# Designing an antibody against a fish toxin-like domain

Target, a snake toxin/toxin-like domain-containing protein from Percomorphaceae: MLIAMMTVMVLRNTSYHLAMALKCNRCVPYSAGGRCTNTVETCSRNNDVCASVVSTFPRYSYFKRCMKSSDAFILQATPHFQVFTCTTDRCN

Starting antibody Fv: VH: EVQLVQSGAEVKKPGSSVKVSCKASGGSFRNIILSWVRQAPGQGLEWMGGIIPIDDKINYAQKFQGRVTITADESTSTAYMELSSLRSEDTAVYYCARLSGVGTGYYIWGQGTLVTVSS VL: NFMLTQPHSVSESPGKTVTISCTRSSGSIELGYVYWYQQRPGSAPTTVIYRYDKRPSGVPDRFSGSIDSSSNSASLTISGLKTEDEADYYCQSSVNGGINLVFGGGTKLTVL

Backbone model:
């Protein structure tokens, strides 16, 4: 009985890790180059990375948030963007 | 070291479909943009669509929407382009081209696949 | 939605310099990287310039790329022209961060 319960708890903890939504730092200014306050957001199912994005044109601006991997890659392939992504909670 | 090898030339009848393959050797197949581009005889390059395999993001050129299907199989590092309802004006060389993953690379082109549509 | 306009043809003598223009019809040229492809008859295109001004390994340094924001254009410059440079040249840019490609109409370079 006790061993079976511990086994279930270990399996649930492993599944829980795999099933838990990613949490990312969020800092999205209202306007380009503006300030923002960091908060924590829980990513929707389609947003599977934490991102930090810097743009240097037309002016210096940046944001942090949950993103879809393909969207982050698209920005990284765009002029004047520098994009950092990671896949652990609040890694950005 | 990265190469794209495409399937061989095909001769097709109007109204049929063709499926061209593009196999990548070397490099990651996830963090790329893989594009399909065709060139009719004596004409320029025409974008048909592209895929980002990491999460199956696919865009088609409006001209081909409804007739073209682009897929990728990560386990074999192979992308596919299928064009249906073929017409004689679909006679062209079909290219795959790949932009490498981190947005710092350049396009590498497959050798091309001639598709001839004739009655 | 934009177009890239190239001259239909250019010609120049061996040893000279040629510049091929690529003008974007709407939106800034700075919003999507410009790539340049060389295509010889019967061959697949190959990249000679990527991300505005960079050369792949193996491309001679006589090939260079640039942009000019005031004319909203990119340019491919080939100095020290050789007969093997005779080819079609295409510029390409993108929308939606690179997944939707836009090609120029192509320029036939003749080396006389």
């Amino acid at each position: 009985m006790l061993i079976a319960m511990m086994t279930v708890m270990v399996l649930r903890n492993t599944s829980y890790h795999l099933a838990m939504a990613l949490k990312c730092n969020r800092c999205v200014p209202y306007s380009a180059g503006g300030r923002c306050t960091n908060t924590v957001e829980t990513c929707s199912r389609n947003n599977d990375v934490c991102a930090s994005v810097v743009s240097t044109f037309p002016r210096y601006s940046y944001f942090k948030r949950c993103m879809k991997s393909s969207d982050a890659f698209i920005l990284q392939a765009t002029p004047h963007f520098q994009v950092f992504t990671c896949t652990t909670d609040r890694c950005n | 070291e990265v190469q794209l090898v495409q399937s061989g030339a095909e001769v097709k009848k109007p109204g049929s479909s063709v499926k061209v393959s593009c196999k990548a050797s070397g490099g990651s197949f996830r963090n790329i943009i893989l594009s399909w581009v065709r060139q009719a005889p004596g004409q320029g390059l025409e974008w048909m669509g592209g895929i980002i395999p990491i999460d199956d993001k696919i865009n088609y050129a409006q001209k081909f929407q409804g007739r073209v299907t682009i897929t990728a199989d990560e386990s074999t590092s192979t992308a596919y382009m299928e064009l249906s309802s073929l017409r004689s004006e679909d006679t062209a060389v079909y290219y795959c081209a790949r932009l490498s993953g981190v947005g710092t690379g350049y396009y590498i082109w497959g050798q091309g696949t001639l598709v001839t549509v004739s009655s | 939605n934009f177009m890239l306009t190239q001259p239909h043809s250019v010609s120049e003598s061996p040893g000279k310099t040629v510049t091929i223009s690529c003008t974007r019809s709407s939106g800034s040229i700075e919003l999507g990287y410009v790539y340049w492809y060389q295509q010889r008859p019967g061959s697949a295109p190959t990249t000679v310039i990527y991300r505005y001004d960079k050369r792949p390994s193996g491309v001679p340094d006589r090939f260079s790329g640039s942009i000019d924001s005031s004319s909203n254009s990119a340019s491919l410059t080939i100095s020290g022209l050789k007969t093997e440079d005779e080819a079609d040249y295409y510029c390409q840019s993108s929308v939606n961060g690179g997944i939707n490609l836009v090609f120029g109409g192509g320029t036939k370079l003749t080396v006389l």

The site centres on a target helix carrying Ser69, Ser70, Phe73, Ile74, Gln76 and Ala77, bordered by strand residue Lys68 and loop residues Asn47, Thr78, Pro79 and His80.

H: and L: mark the antibody's heavy and light chains, each numbered sequentially, and unprefixed residues belong to the target. All structures and binding effects described here are computed rather than measured.

## Round 1

Q: What happens with serine in place of H:Ile52 and methionine in place of L:Gly97?

A: Predicted binding is greatly reduced, so the starting design remains the current lead. H:Ile52 in CDR-H2 rests against Ser70, Phe73 and Ile74, while L:Gly97 in CDR-L3 grazes Ile74, Ala77 and Thr78. Serine may sacrifice hydrophobic contact, or methionine may crowd the helix, but the variant has no reliable pose to inspect.

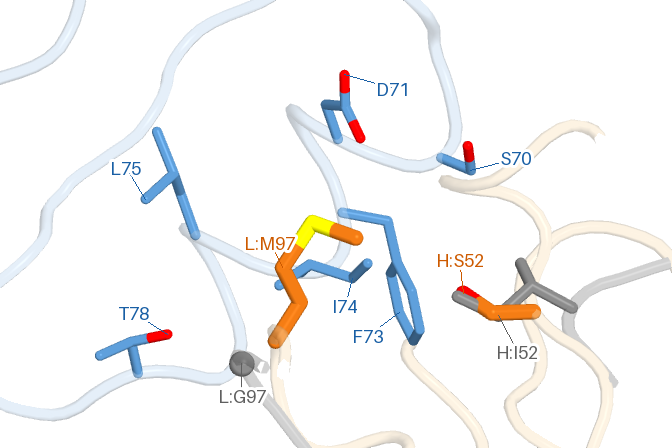
H:Ser52 and L:Met97 overlaid on the earlier pose near Ser70, Phe73, Ile74 and Thr78, with old side chains gray, new ones orange and target residues blue. Each close-up shows one of several predicted models, with close polar atoms joined by dashes; the description keeps to bonds found in a majority of the models.

## Round 2

Q: What about threonine in place of H:Asp55 and methionine in place of H:Gly103?

A: The pair ranks far lower and is dropped. H:Asp55 in CDR-H2 lies against Lys68 and hydrogen-bonds to the side chain and backbone of Ser70. H:Gly103 in CDR-H3 skims Phe73, Gln76 and Ala77. The variant cannot be placed confidently, and either lost charge or added bulk could be responsible.

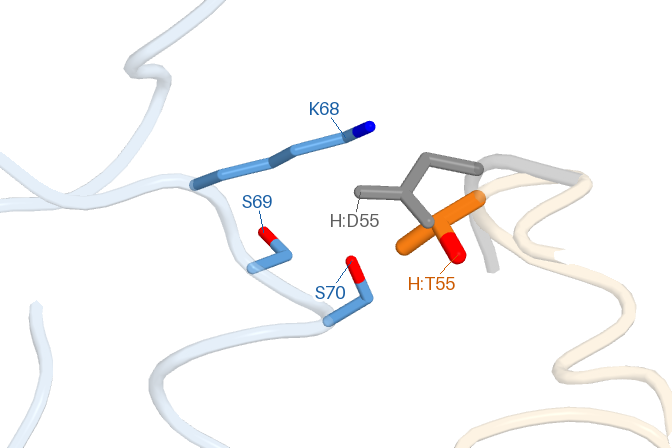
Threonine in place of H:Asp55, overlaid on the earlier pose beside Lys68, Ser69 and Ser70.

## Round 3

Q: How does glycine in place of H:Asp55 fare alone?

A: It scores below the current lead, which stays. Glycine has no side chain to accept hydrogen bonds from Ser70 or complement the positive Lys68, which may explain why no dependable pose emerges.

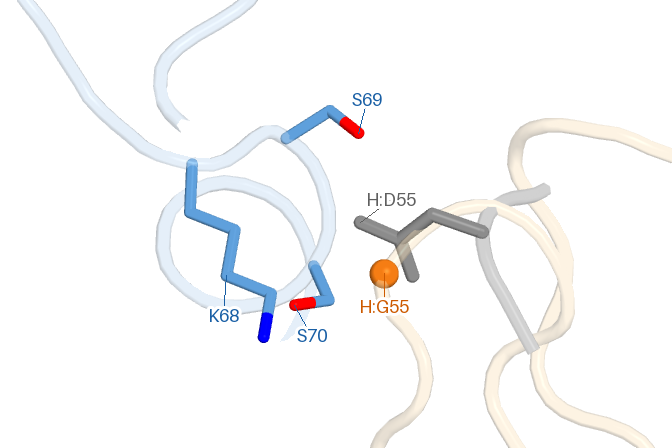
Glycine in place of H:Asp55, near Lys68, Ser69 and Ser70.

## Round 4

Q: What does aspartate in place of L:Ser28 do?

A: Predicted binding is essentially unchanged, and the mutation is not kept. The CDR-L1 serine has no consistent target contact, and aspartate only brushes Phe57, suggesting a peripheral position.

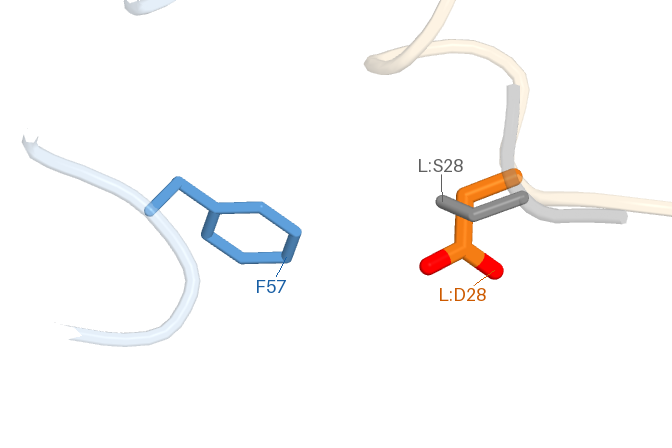
Aspartate in place of L:Ser28, with Phe57.

## Round 5

Q: What follows from alanine in place of H:Gly101 and phenylalanine in place of H:Gly105?

A: This CDR-H3 pair is predicted to boost binding and becomes the current lead. Alanine's methyl group settles against Phe73, which glycine hardly reaches. H:Phe105 makes no lasting contact here, and L:Glu30 loses its hydrogen bond to His80. Better packing on Phe73 is a plausible reason, though neither mutation is tested alone.

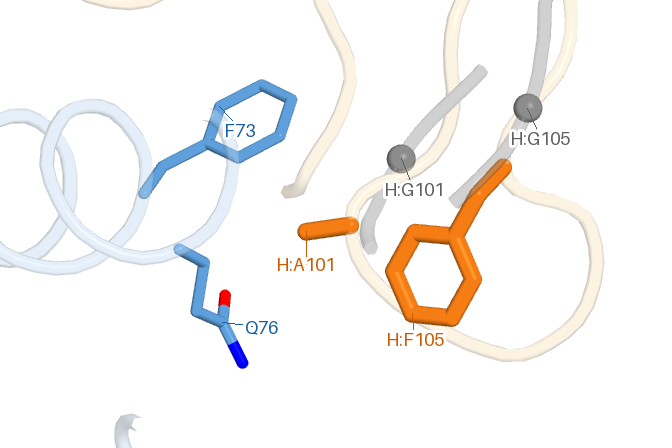
H:Ala101 and H:Phe105 replacing glycines, with Phe73 and Gln76.

## Round 6

Q: How does serine in place of H:Ile32 compare?

A: It outperforms the current lead in silico and is carried forward. Both side chains only graze Phe73 from CDR-H1, so direct contacts do not explain the gain. Elsewhere, H:Ile54 now meets Asn47, perhaps through a small loop adjustment.

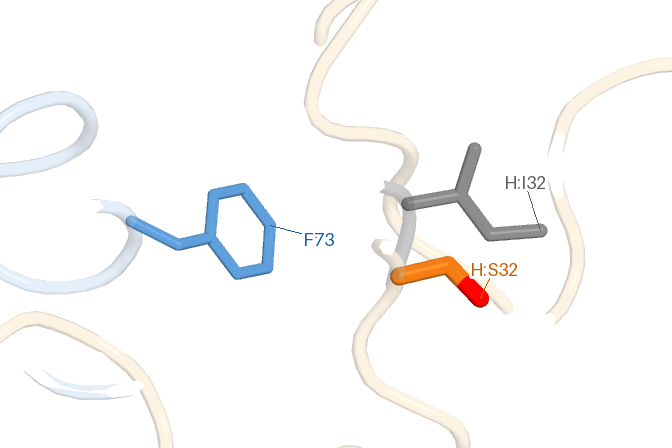
Serine in place of H:Ile32, near Phe73.

## Round 7

Q: What comes of isoleucine in place of L:Leu31 and tryptophan in place of L:Tyr33?

A: The variant scores far below the current lead and is set aside. In CDR-L1, isoleucine keeps leucine's contact with Phe57. Tryptophan still lies against Thr78 and Pro79 but trades packing on Ala77 for a hydrogen bond to its backbone. H:Ile54 loses both its packing and its backbone hydrogen bond with Asn47, so the larger ring may be shifting the antibody.

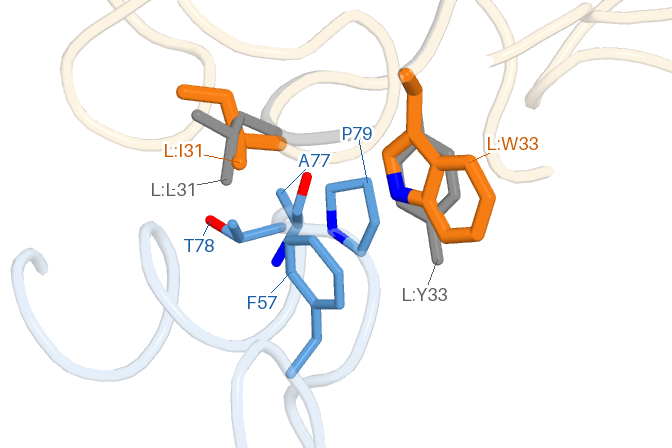
The new L:Ile31 and L:Trp33, with Phe57, Ala77, Thr78 and Pro79.

## Round 8

Q: And leucine in place of both H:Ile33 and L:Ile99?

A: Predicted binding is improved, and both mutations join the current lead. H:Leu33 in CDR-H1 retains the contact with Phe73. L:Leu99 in CDR-L3 newly reaches Ile74, while H:Ile52 lets go of that residue. Leucine branches farther from the backbone than isoleucine, which may fit this hydrophobic patch better, but the two effects cannot be separated.

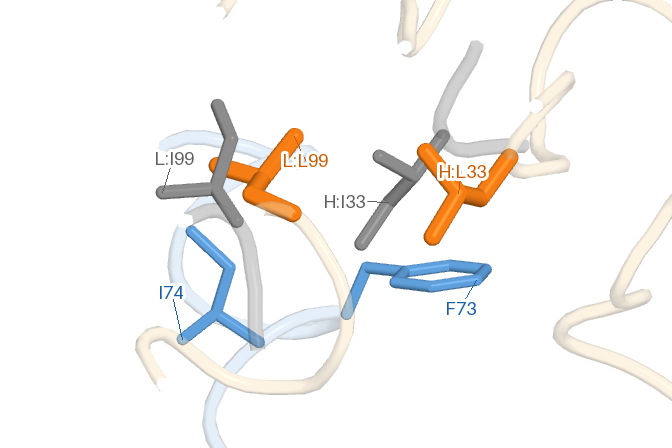
Leucines in place of H:Ile33 and L:Ile99, with Phe73 and Ile74.

## Round 9

Q: What is the effect of leucine in place of L:Gly32 and phenylalanine in place of L:Tyr52?

A: They are predicted to diminish binding sharply, and neither is kept. Leucine in CDR-L1 only brushes Ala77 and Pro79, and the CDR-L2 ring stays against Pro79 without its hydroxyl. Across the interface, Asn47 loses hydrogen bonds with H:Arg30 and H:Ile54 while gaining one with H:Asp55, and H:Ile54 leaves Ser69. These distant changes suggest a less favorable seating.

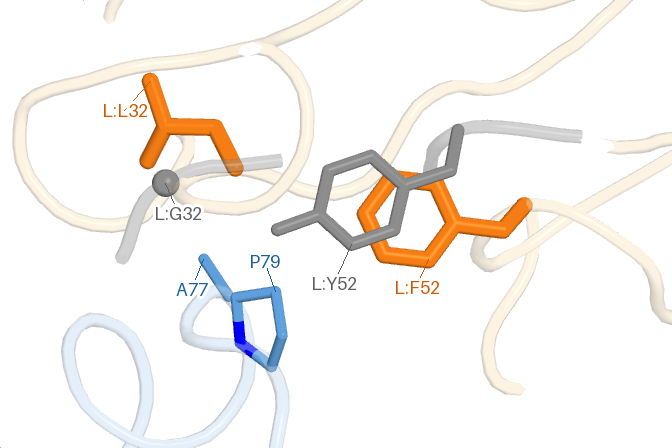
The new L:Leu32 and L:Phe52, with Ala77 and Pro79.

## Round 10

Q: What does glutamine in place of H:Asp55 do?

A: It underperforms severely in silico and is discarded. In the current lead, aspartate touches Lys68 and hydrogen-bonds to the Ser70 side chain and the backbone of Ser69 and Ser70. Glutamine gives no trustworthy pose. Longer and neutral, it probably cannot match a compact carboxylate at the start of a helix, where backbone NH groups are exposed.

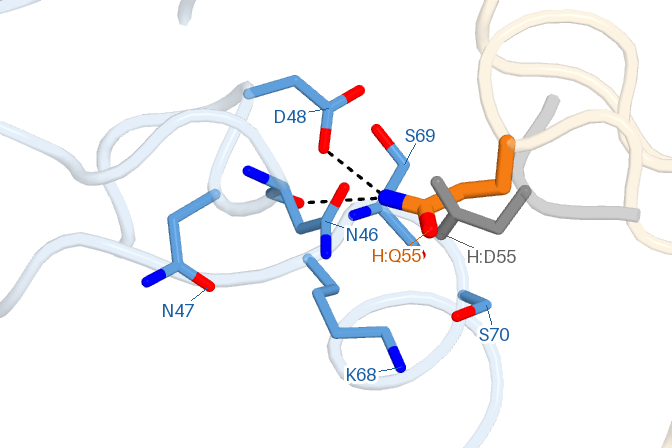
Glutamine in place of H:Asp55, near Asn47, Lys68, Ser69 and Ser70.

## Round 11

Q: How do serine in place of H:Ala101 and aspartate in place of L:Ser28 fare?

A: They rank about level with the current lead and are not adopted. Serine meets Phe73 as alanine does, suggesting that either small side chain fits. L:Asp28, like the serine it replaces, has no stable target contact.

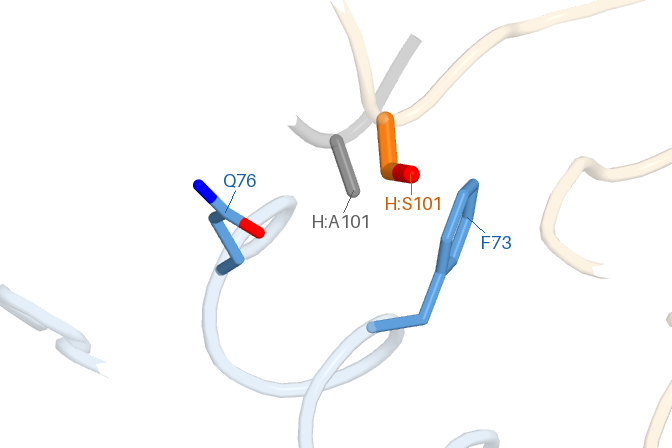
Serine in place of H:Ala101, with Phe73 and Gln76.

## Round 12

Q: What about glycine in place of both H:Phe105 and L:Asn96?

A: Predicted binding is about the same, so the current lead stands. The contact that H:Phe105 now makes with Gln76 disappears. In CDR-L3, a faint touch on Ile74 extends to Thr78. The phenylalanine appears dispensable, unless the second mutation offsets its loss.

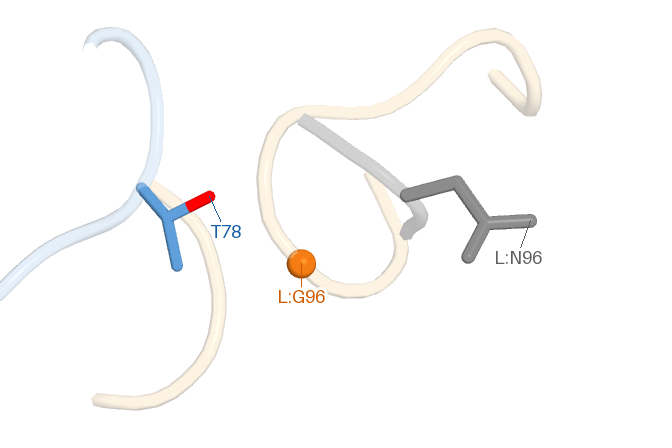
Glycine in place of L:Asn96 near Thr78, with the old binder overlaid on the new pose.

## Round 13

Q: What happens with glutamine in place of H:Arg30 and glutamate in place of H:Asp55?

A: The pair ranks much lower and is rejected. No convincing pose emerges. Glutamate keeps the negative charge but may be too long for the hydrogen bonds at Ser69 and Ser70. Removing the CDR-H1 arginine that bonds to Asn47 could also contribute.

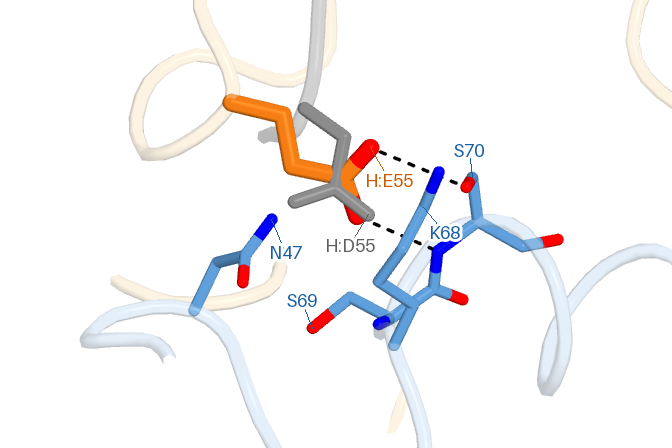
Glutamate in place of H:Asp55, beside Asn47, Lys68, Ser69 and Ser70.

## Round 14

Q: What results from arginine in place of H:Asp55 and isoleucine in place of L:Tyr33?

A: Predicted binding is strongly reduced, leaving the current lead in place. The pose is uncertain, but arginine would bring positive charge near Lys68, and isoleucine removes the ring covering Ala77, Thr78 and Pro79. Either could be costly.

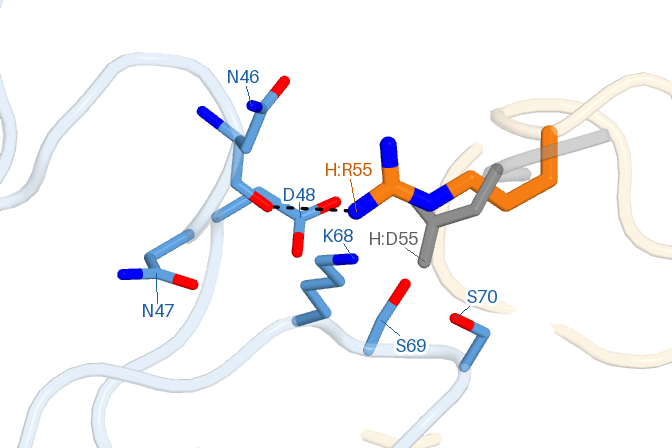
Arginine in place of H:Asp55, with Asn47, Asp48, Lys68 and Ser70.

## Round 15

Q: How does tryptophan in place of both H:Asp55 and L:Leu31 compare?

A: It scores far below the current lead and is dropped. L:Leu31 by now only skims Thr78 and Pro79, whereas H:Asp55 accepts hydrogen bonds that a bulky indole cannot. That makes the heavy-chain mutation the likelier cause, although no reliable pose supports the inference.

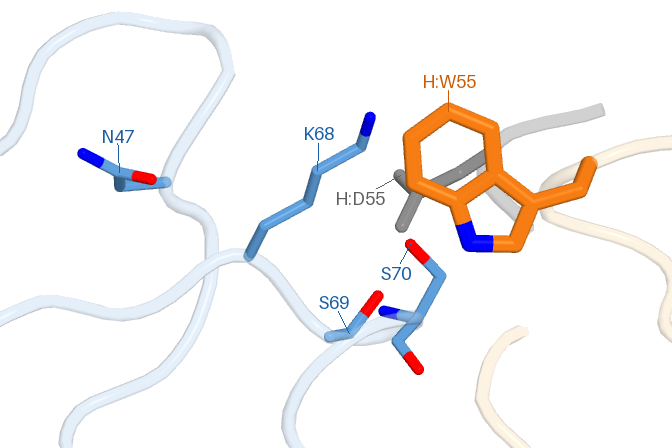
Tryptophan in place of H:Asp55, near Asn47, Lys68, Ser69 and Ser70.

## Round 16

Q: What do serine in place of H:Asp55 and glycine in place of H:Phe105 do?

A: They underperform by a wide margin in silico and are not kept. The variant cannot be confidently positioned. Since losing the H:Phe105 contact with Gln76 is tolerated in round 12, suspicion falls on serine, which can hydrogen-bond but lacks aspartate's reach and charge.

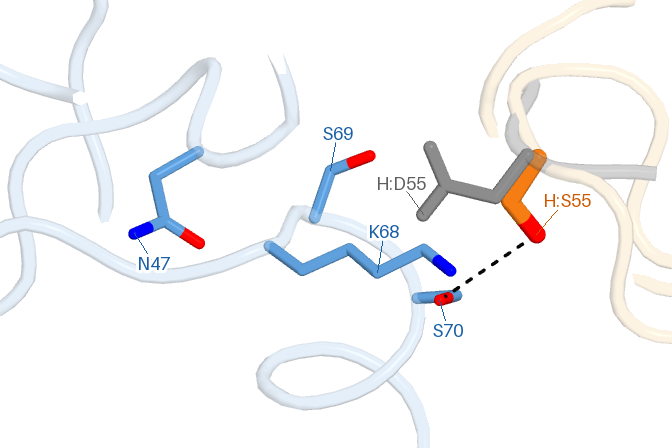
Serine in place of H:Asp55, with Asn47, Lys68, Ser69 and Ser70.

## What the predictions favor

The best design combines the mutations of rounds 5, 6 and 8: H:Ser32, H:Leu33, H:Ala101, H:Phe105 and L:Leu99. It ranks far higher than the start, and its interface is predicted with moderate confidence.

Final sequence: VH: EVQLVQSGAEVKKPGSSVKVSCKASGGSFRNSLLSWVRQAPGQGLEWMGGIIPIDDKINYAQKFQGRVTITADESTSTAYMELSSLRSEDTAVYYCARLSAVGTFYYIWGQGTLVTVSS VL: NFMLTQPHSVSESPGKTVTISCTRSSGSIELGYVYWYQQRPGSAPTTVIYRYDKRPSGVPDRFSGSIDSSSNSASLTISGLKTEDEADYYCQSSVNGGLNLVFGGGTKLTVL

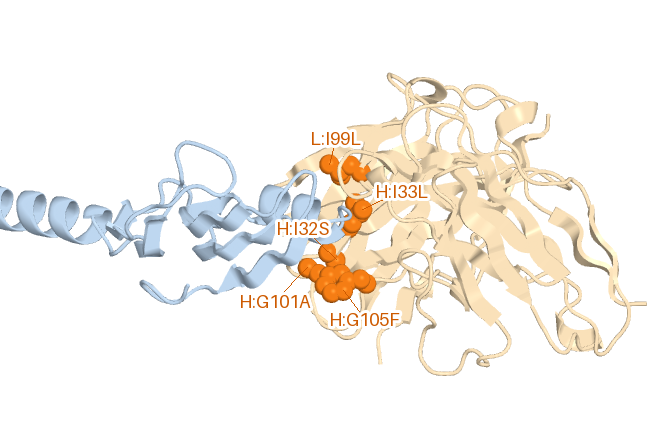
The final complex, with the target pale blue, the binder pale orange and side chains that differ from the start as orange spheres.

The predictions most clearly favor keeping H:Asp55, a short, negative hydrogen-bond acceptor beside Lys68, Ser69 and Ser70. Every variant replacing it ranks lower, though only glycine and glutamine are tested alone.

Along the helix, they favor aliphatic side chains: H:Leu33, H:Ile52 and H:Leu99 around Phe73, and L:Leu99 on Ile74. A small residue such as H:Ala101 completes the Phe73 contact. L:Tyr33 and L:Tyr52 cover Pro79 at one end of the site, while H:Arg30 and the H:Ile54 backbone hydrogen-bond to Asn47 at the other.

The predictions argue against shrinking H:Ile52, enlarging L:Tyr33, or adding bulk at L:Gly32, L:Gly97 or H:Gly103, though each warning rests on paired mutations. They also disfavor light-chain changes that preserve local contacts but disturb the heavy chain's hold on Asn47.